A minibinder against an ADF-H domain-containing protein

The starting design is a 65-residue minibinder that lays two helices against its target, an ADF-H domain-containing protein. Every structure and outcome here is computed rather than measured.

Target sequence: MNREVKVDTPEILEAYERVRSDKDETNWLLLSNASGKDKELTLTATGSGGLDELTSRFDEGQGQFGYVRVEYANDSESTRVKFVLVVWIGREVRGMRMRGVINETNEVKRVLSHFSFDIKTDDKAELKTADVVQKLRRAGGADYNGGRG

Starting binder sequence: QNLLERLREVMELAMFFLGQDIREAGGDPAAIRQIIEEFLVQFIEVLENLLEEAEEEEEEEQQQQ

A model of the two together, with the target as the first chain:
């Protein structure tokens, strides 16, 4: 019973690299356990429509993981690129899923390891792009250890 | 601190699930008690697994020295 959730498959790693790449239009990926089998996370979608498109794909009946590239203006002359992990815990999936989702999240973070923060949610309203960008702007200052502004 | 960060993650997810279940219970004390009891069993198992992983990592470091 000590089998790990396998996230580092070629398919998932390729999508991760595409989302991270400045040269690829793909900017989000979605991992789902749509089969209902324990420990079977698969890549079920990718896209180029940003966080709003990713958010539209979350399903109330599933636990899912979204990884998204978010680009926003730093000031009038520059932009920043940051990555966010979304841990989606649909409202209709309860109880029996806690241990599994914890194990899945650990493996997802180990493999998709480069992000500014993660958001755990069951409410799409918490994933509006403007709100996430505002949180990223605040977190950007926190990235500097010596940054006492 | 890899272990402390992993503990924080487990705590955040566990509290999220507990909150979802309690909200569904609608204030029924018997249902809430059952939810908490089942939660504690699962939560302890998750914490034990996490600590076991940390002990295995420590043992591997000692073998390298």
């Amino acid at each position: 019973m000590n089998r790990e959730v396998k996230v580092d498959t070629p398919e998932i790693l390729e999508a991760y690299e595409r989302v991270r790449s400045d040269k690829d239009e793909t900017n989000w990926l979605l991992l789902s356990n749509a089969s209902g089998k324990d420990k079977e996370l698969t890549l079920t979608a990718t896209g180029s429509g940003g966080l709003d498109e990713l958010t539209s794909r979350f399903d109330e009946g599933q636990g899912q993981f979204g990884y998204v590239r978010v680009e926003y203006a730093n000031d009038s002359e520059s932009t920043r690129v940051k990555f966010v992990l979304v841990v989606w815990i649909g409202r209709e999936v309860r109880g029996m899923r806690m241990r599994g989702v914890i194990n899945e999240t650990n493996e997802v973070k180990r493999v998709l390891s480069h992000f500014s923060f993660d958001i755990k949610t069951d409410d799409k309203a918490e994933l509006k792009t403007a709100d996430v960008v505002q949180k990223l702007r605040r977190a950007g200052g926190a990235d500097y250890n010596g940054g006492r502004g | 601190q890899n272990l402390l960060e992993r503990l924080r993650e487990v705590m955040e997810l566990a509290m999220f699930f507990l909150g979802q279940d309690i909200r569904e219970a609608g204030g029924d004390p018997a249902a809430i008690r059952q939810i908490i009891e089942e939660f504690l069993v699962q939560f302890i198992e998750v914490l034990e697994n996490l600590l076991e992983e940390a002990e295995e990592e420590e043992e591997e470091e000692q073998q390298q020295q």

The binder's first helix makes most of the contact. Its Val10, Leu13, Phe16 and Phe17 cover a largely hydrophobic surface around target Ile89, Met98, Val101 and Ile102. On either side, binder glutamates pair with target Lys109, Lys120 and Arg94. The second helix leans on target Met98, Arg99 and Ile102. Each step makes swaps in the working design, the best binder so far.

1. Arg6Thr and Ala14Lys change first-helix residues that graze target Asn106 and Met98, respectively. The pair is predicted to make a far poorer binder than the working design. No reliable pose emerges; lysine may be hard to fit beside the hydrophobic patch, though either swap could be responsible.

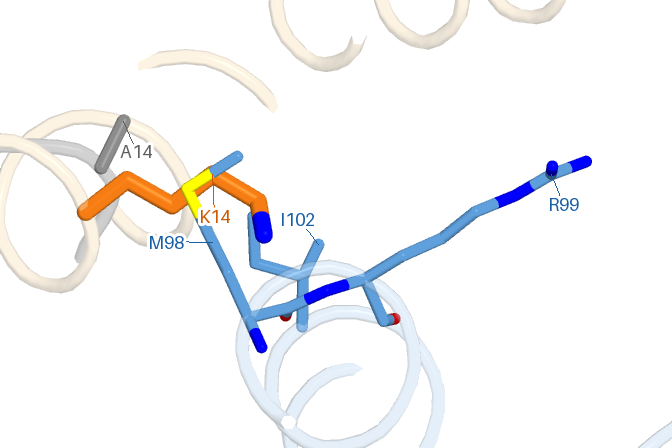
Ala14Lys laid onto the earlier pose, with the old side chain gray, the new one orange and target Met98, Arg99 and Ile102 blue. Each close-up shows one of several predicted models, with close polar atoms joined by dashes; the text counts only contacts that most of the models share.

2. Gln20Trp replaces a glutamine hydrogen-bonded to target Asp122 and the Ile89 backbone, while Glu45Trp replaces a glutamate brushing target Arg99. With both introduced, predicted binding weakens. Trp20 lies against target Arg91 and still bonds to Asp122, and Trp45 rests on target Arg99. The added packing perhaps fails to repay the lost backbone bond.

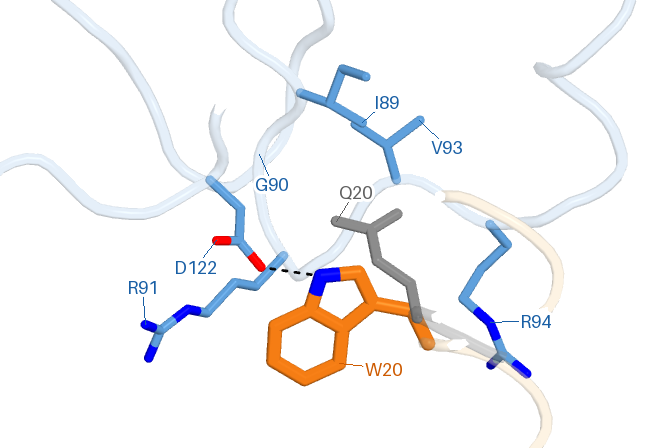
Gln20Trp beside target Ile89, Arg91 and Asp122.

3. Glu9Tyr and Glu24Trp put aromatics in place of the acids paired with target Lys109 and Arg94. Modelled binding deteriorates sharply. The binder cannot be placed with confidence, plausibly because salt bridges disappear at both ends of the patch.

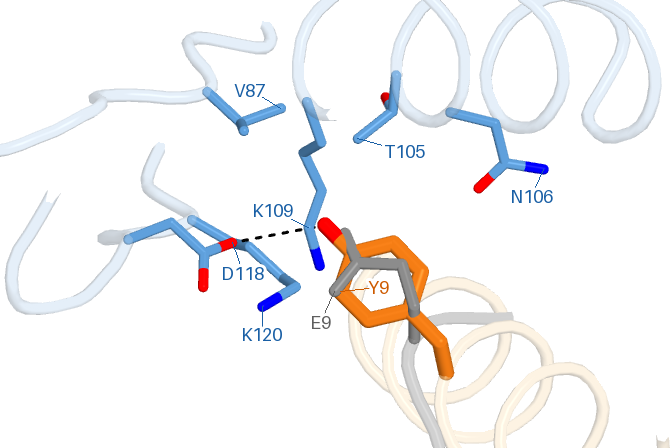
Glu9Tyr near target Lys109, Asp118 and Lys120.

4. Ala14Tyr, Phe16Met and Val46Asp come together. Ala14 skims target Met98, Phe16 covers target Ile89, Thr121 and Asp122, and Val46 meets target Arg99 and Ile102. This variant is expected to bind much less tightly. Without a dependable pose, crowding at 14, a lost ring at 16 and a charge against nonpolar surface at 46 all remain possible causes.

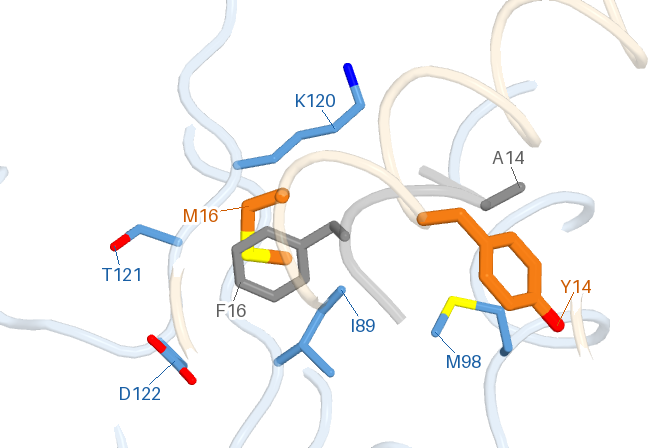
Phe16Met and Ala14Tyr with target Ile89, Met98, Thr121 and Asp122.

5. Leu13Phe enlarges a central residue seated against target Ile102, Thr105 and Lys120. We'd expect binding on par with the working design's, and the swap is not kept. The ring also reaches target Val87 and Val101, and the second helix gains contact with target Met98 and Arg99. Binder Val10 loses target Ile102, however, so gains and losses may cancel.

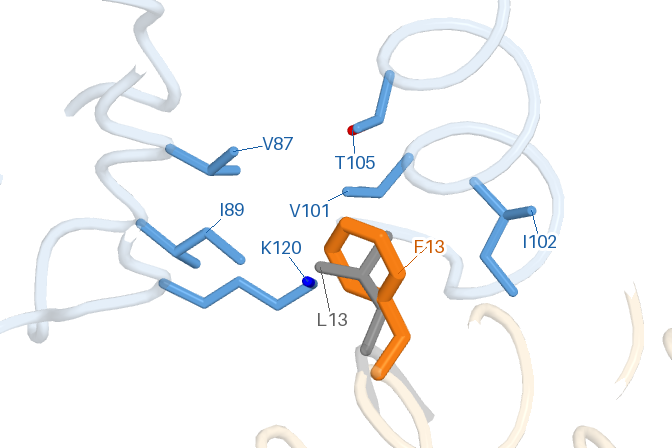
Leu13Phe among target Val87, Val101, Ile102 and Thr105.

6. Leu13Tyr changes the same leucine, alongside Phe39Ile and Gln42Phe, where both original residues rest on target Met98. The prediction is a far poorer binder, with no trustworthy pose. Since phenylalanine is tolerated at 13, ring size alone is an unlikely cause; a buried hydroxyl or disturbed packing around target Met98 seems likelier.

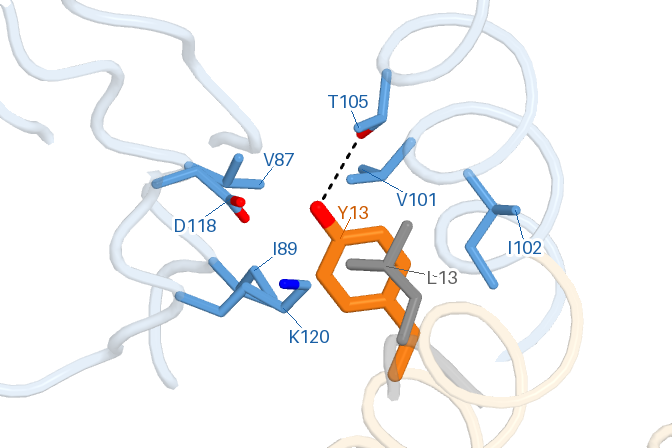
Leu13Tyr with target Val87, Ile89, Val101 and Thr105.

7. Phe17Tyr adds a hydroxyl to the ring lying among target Ile89, Met98 and Val101. Once it is introduced, binding is predicted to weaken. Tyrosine keeps the same neighbours, so the contacts don't explain the loss, though a polar group may be costly in such greasy surroundings.

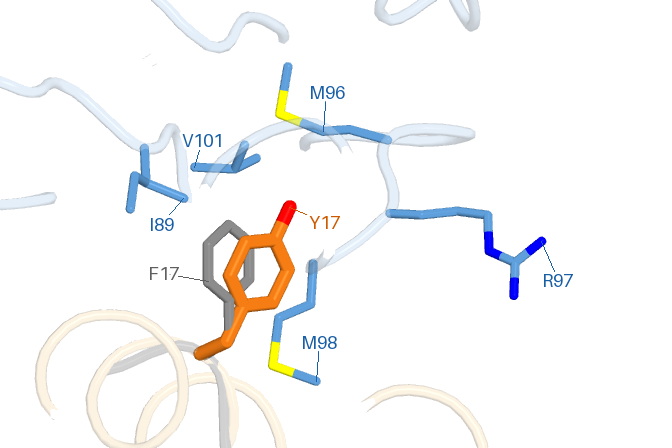
Phe17Tyr against target Ile89, Met98 and Val101.

8. Val10Thr, Glu24Thr and Phe43Val alter residues that respectively touch target Ile102, pair with Arg94 and graze Met98. Computed binding holds steady, and the working design stays. Thr10 keeps only a faint contact, and the other two have no lasting partner, suggesting that these interactions, salt bridge included, are dispensable here.

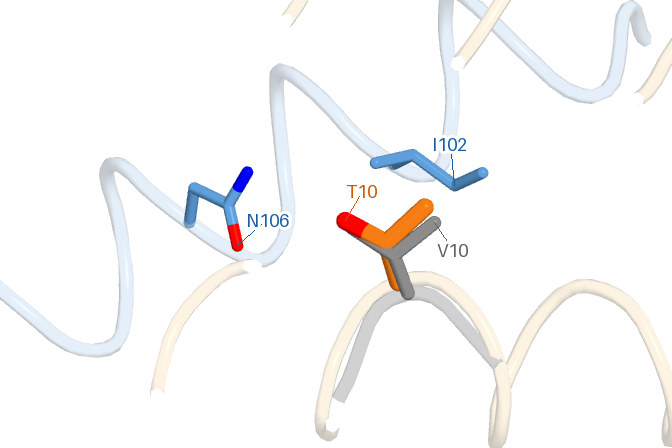
Val10Thr beside target Ile102 and Asn106.

9. Gln20Arg lengthens the side chain linking target Asp122 and the Ile89 backbone, and gives it a charge. The binder is expected to bind more tightly, and the swap is carried forward. Arg20 forms a salt bridge with target Asp122 and hydrogen bonds to the backbone of Ile89, Gly90 and Val93, while binder Phe17 gains target Val93, Arg94 and Gly95. Arginine's several donors probably suit this loop's carbonyls well enough to outweigh repulsion from target Arg94.

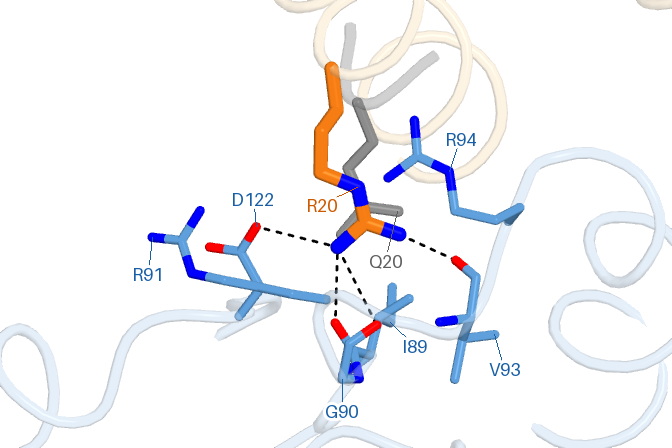
Gln20Arg with target Ile89, Gly90, Val93 and Asp122.

10. Phe17Val removes the ring now lodged between that loop and target Met98 and Val101; Glu60Ile changes a residue with no stable target contact. We'd expect binding far weaker than the working design's. Val17 only just reaches target Ile89 and Ile60 stays unengaged, so the space left by the ring is the likely cause.

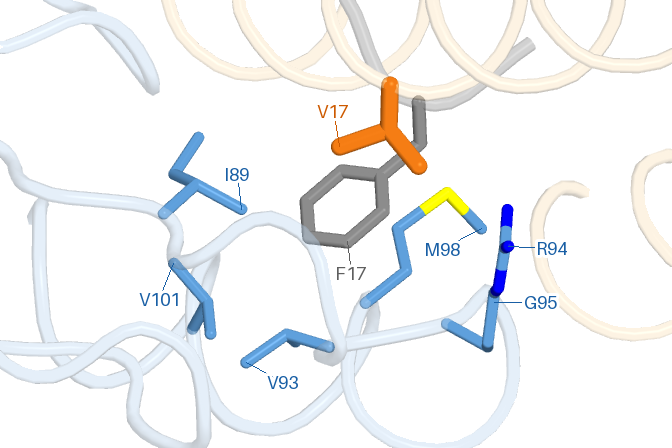
Phe17Val among target Ile89, Val93, Met98 and Val101.

11. Ala14Gln extends a residue in light contact with target Met98 and Ile102. This alone is predicted to leave a much poorer binder. Gln14 presses on target Ile102, but binder Phe17 loses target Arg94 and Gly95, and binder Phe39 loses target Met98. The longer side chain seems to prop the surfaces apart, which fits the earlier lysine and tyrosine variants too.

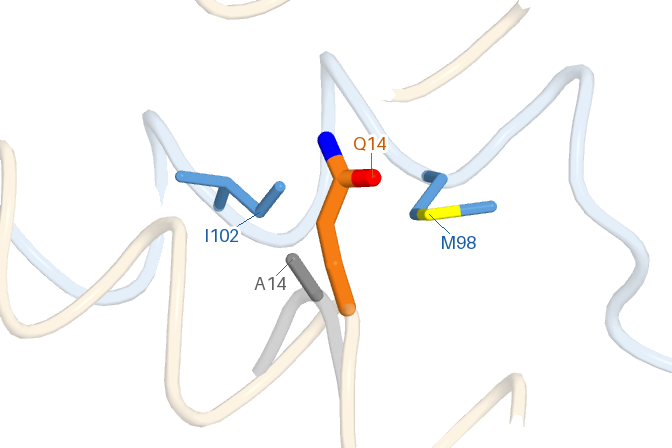
Ala14Gln facing target Met98 and Ile102.

12. Leu13Val shortens the residue against target Ile102, Thr105 and Lys120, and Glu58Ala changes one outside the interface. With these introduced, predicted binding improves, and both join the working design. Val13 trades target Thr105 for Val101, binder Glu9 picks up target Thr105, and binder Phe16 reaches target Lys120. Valine may let the helix settle closer, though alanine could also help by stabilizing the second helix.

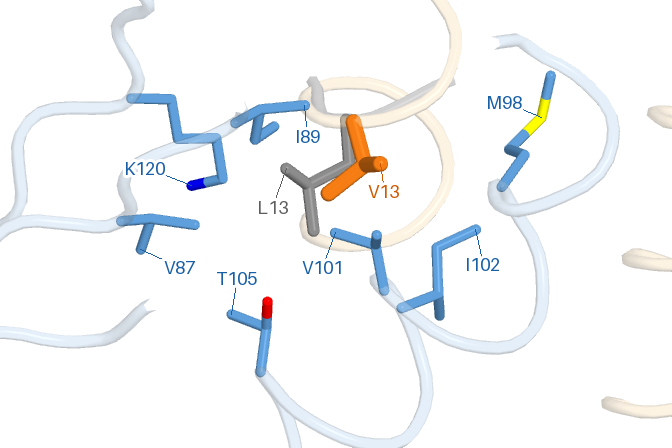
Leu13Val with target Val101, Ile102, Thr105 and Lys120.

13. Arg6Thr replaces a currently unengaged residue, while Glu9Lys reverses a charge paired with target Lys109 and Lys120. Modelled binding deteriorates. Both new residues graze target Asn106, and Lys9 only brushes target Lys109. Exchanging salt bridges for a positive charge near lysines probably accounts for the loss.

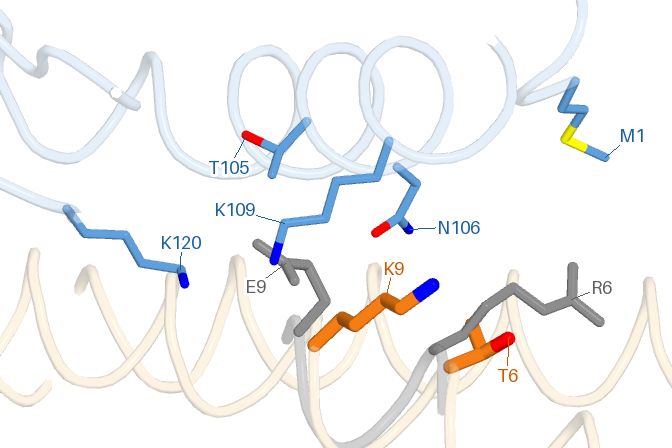
Glu9Lys and Arg6Thr near target Asn106, Lys109 and Lys120.

14. Arg20Ile puts a branched hydrocarbon where arginine holds the target's loop backbone and Asp122. The binder is expected to bind far less tightly. Ile20 touches target Asp122, but its side chain cannot hydrogen-bond, and binder Phe17 loses target Val93, Arg94 and Gly95. Arginine thus appears both to grip the loop and to keep it against the ring.

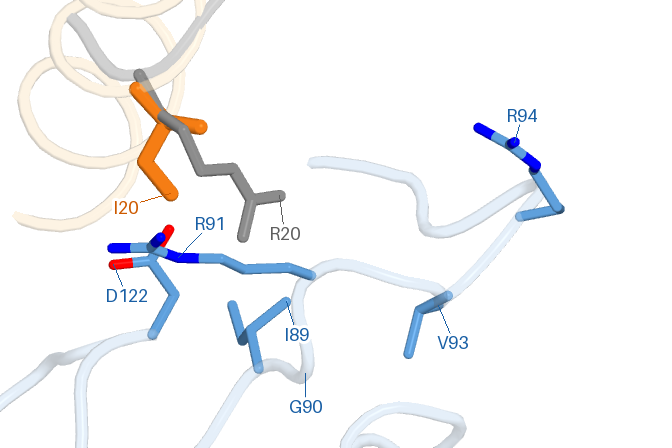
Arg20Ile beside target Ile89, Gly90, Val93 and Asp122.

15. Phe17Val takes the ring from beside the loop, Asp21Tyr replaces an acid paired with target Arg94, and Glu57Gln lies outside the interface. For this variant we'd expect much weaker binding. Val17 and Tyr21 both meet target Met96, the tyrosine bonding to its backbone, while binder Glu9 loses packing on target Thr105 and Lys109. The interface seems to shift, with the new ring no substitute for the old.

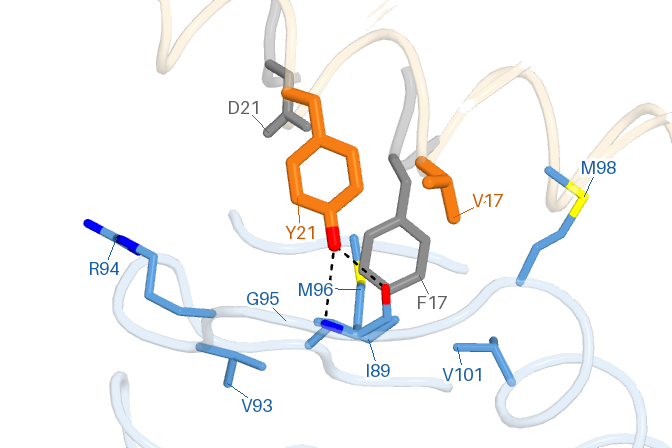
Phe17Val and Asp21Tyr around target Arg94, Met96 and Met98.

16. Phe16Leu and Phe17Arg replace both rings around target Ile89, the first also covering target Lys120 through Asp122. The result is predicted to be a far poorer binder. No convincing pose is found, perhaps because aromatic packing is lost just as a charge enters the hydrophobic patch.

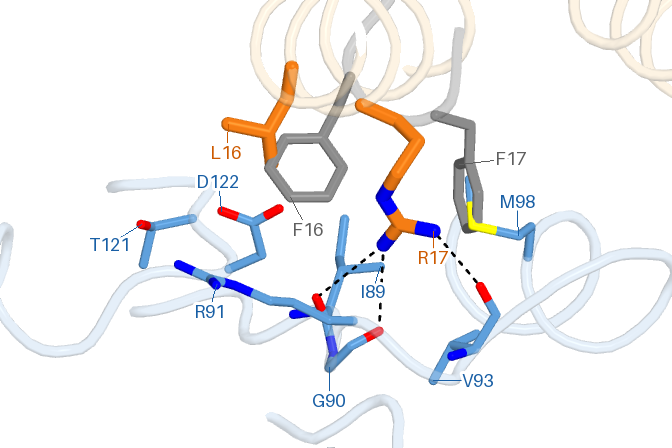
Phe17Arg and Phe16Leu with target Ile89, Met98 and Thr121.

17. Gln1Asn changes the unengaged first residue, Glu9Thr replaces the partner of target Lys109 and Lys120, and Val46Ile enlarges a residue on target Arg99 and Ile102. With all three introduced, predicted binding improves, and they are kept. Asn1 meets target Arg110, and Ile46 adds target Met98. Thr9 sits against target Ile102 and Thr105 and hydrogen-bonds to Asn106, while binder Glu5 bonds to target Tyr144. Threonine may make up for the lost salt bridges through a close fit that lysine lacks, but no single swap can take the credit.

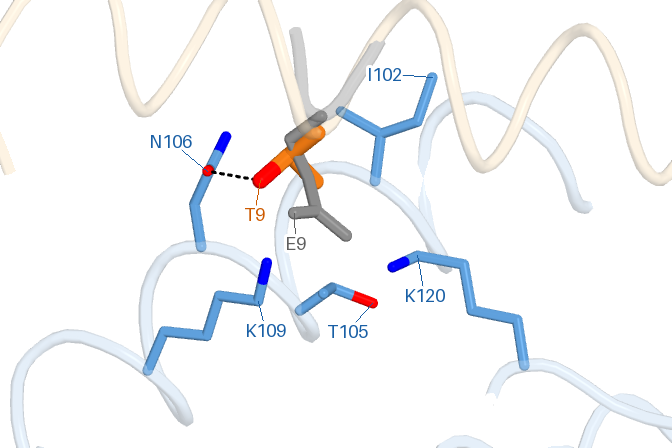
Glu9Thr beside target Ile102, Thr105 and Asn106.

The best design comes from step 17 and carries Gln1Asn, Glu9Thr, Leu13Val, Gln20Arg, Val46Ile and Glu58Ala. Its interface is modelled with confidence, and it is predicted to bind far better than the starting design.

Final binder sequence: NNLLERLRTVMEVAMFFLGRDIREAGGDPAAIRQIIEEFLVQFIEILENLLEEAEEEAEEEQQQQ

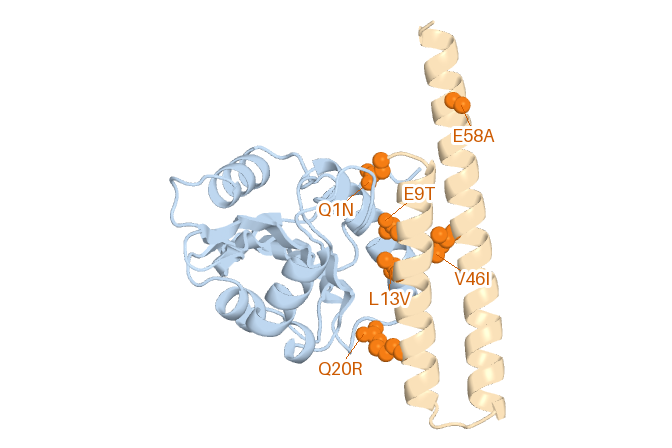
The whole final complex, with the target pale blue, the binder pale orange and side chains that differ from the start as orange spheres.

The predictions favor an interface built on binder positions 17 and 20: phenylalanine against target Ile89, Met98 and Val101, and arginine tying the adjoining loop backbone to target Asp122. Next to them, they favor a small residue at 14, as alanine is. Position 13 gains nothing from a ring, and compact valine appears to suit it. Binder Phe16 and Phe39 supply further packing, though neither is tested alone.

At the edges, the favored combination has threonine at 9 facing target Asn106 and isoleucine at 46 over target Met98, while the salt bridge from 24 looks optional. The changes to avoid are bulk at 14, a smaller or more polar residue at 17, a hydrophobic one at 20 and, less certainly, a positive charge at 9 near the target's lysines.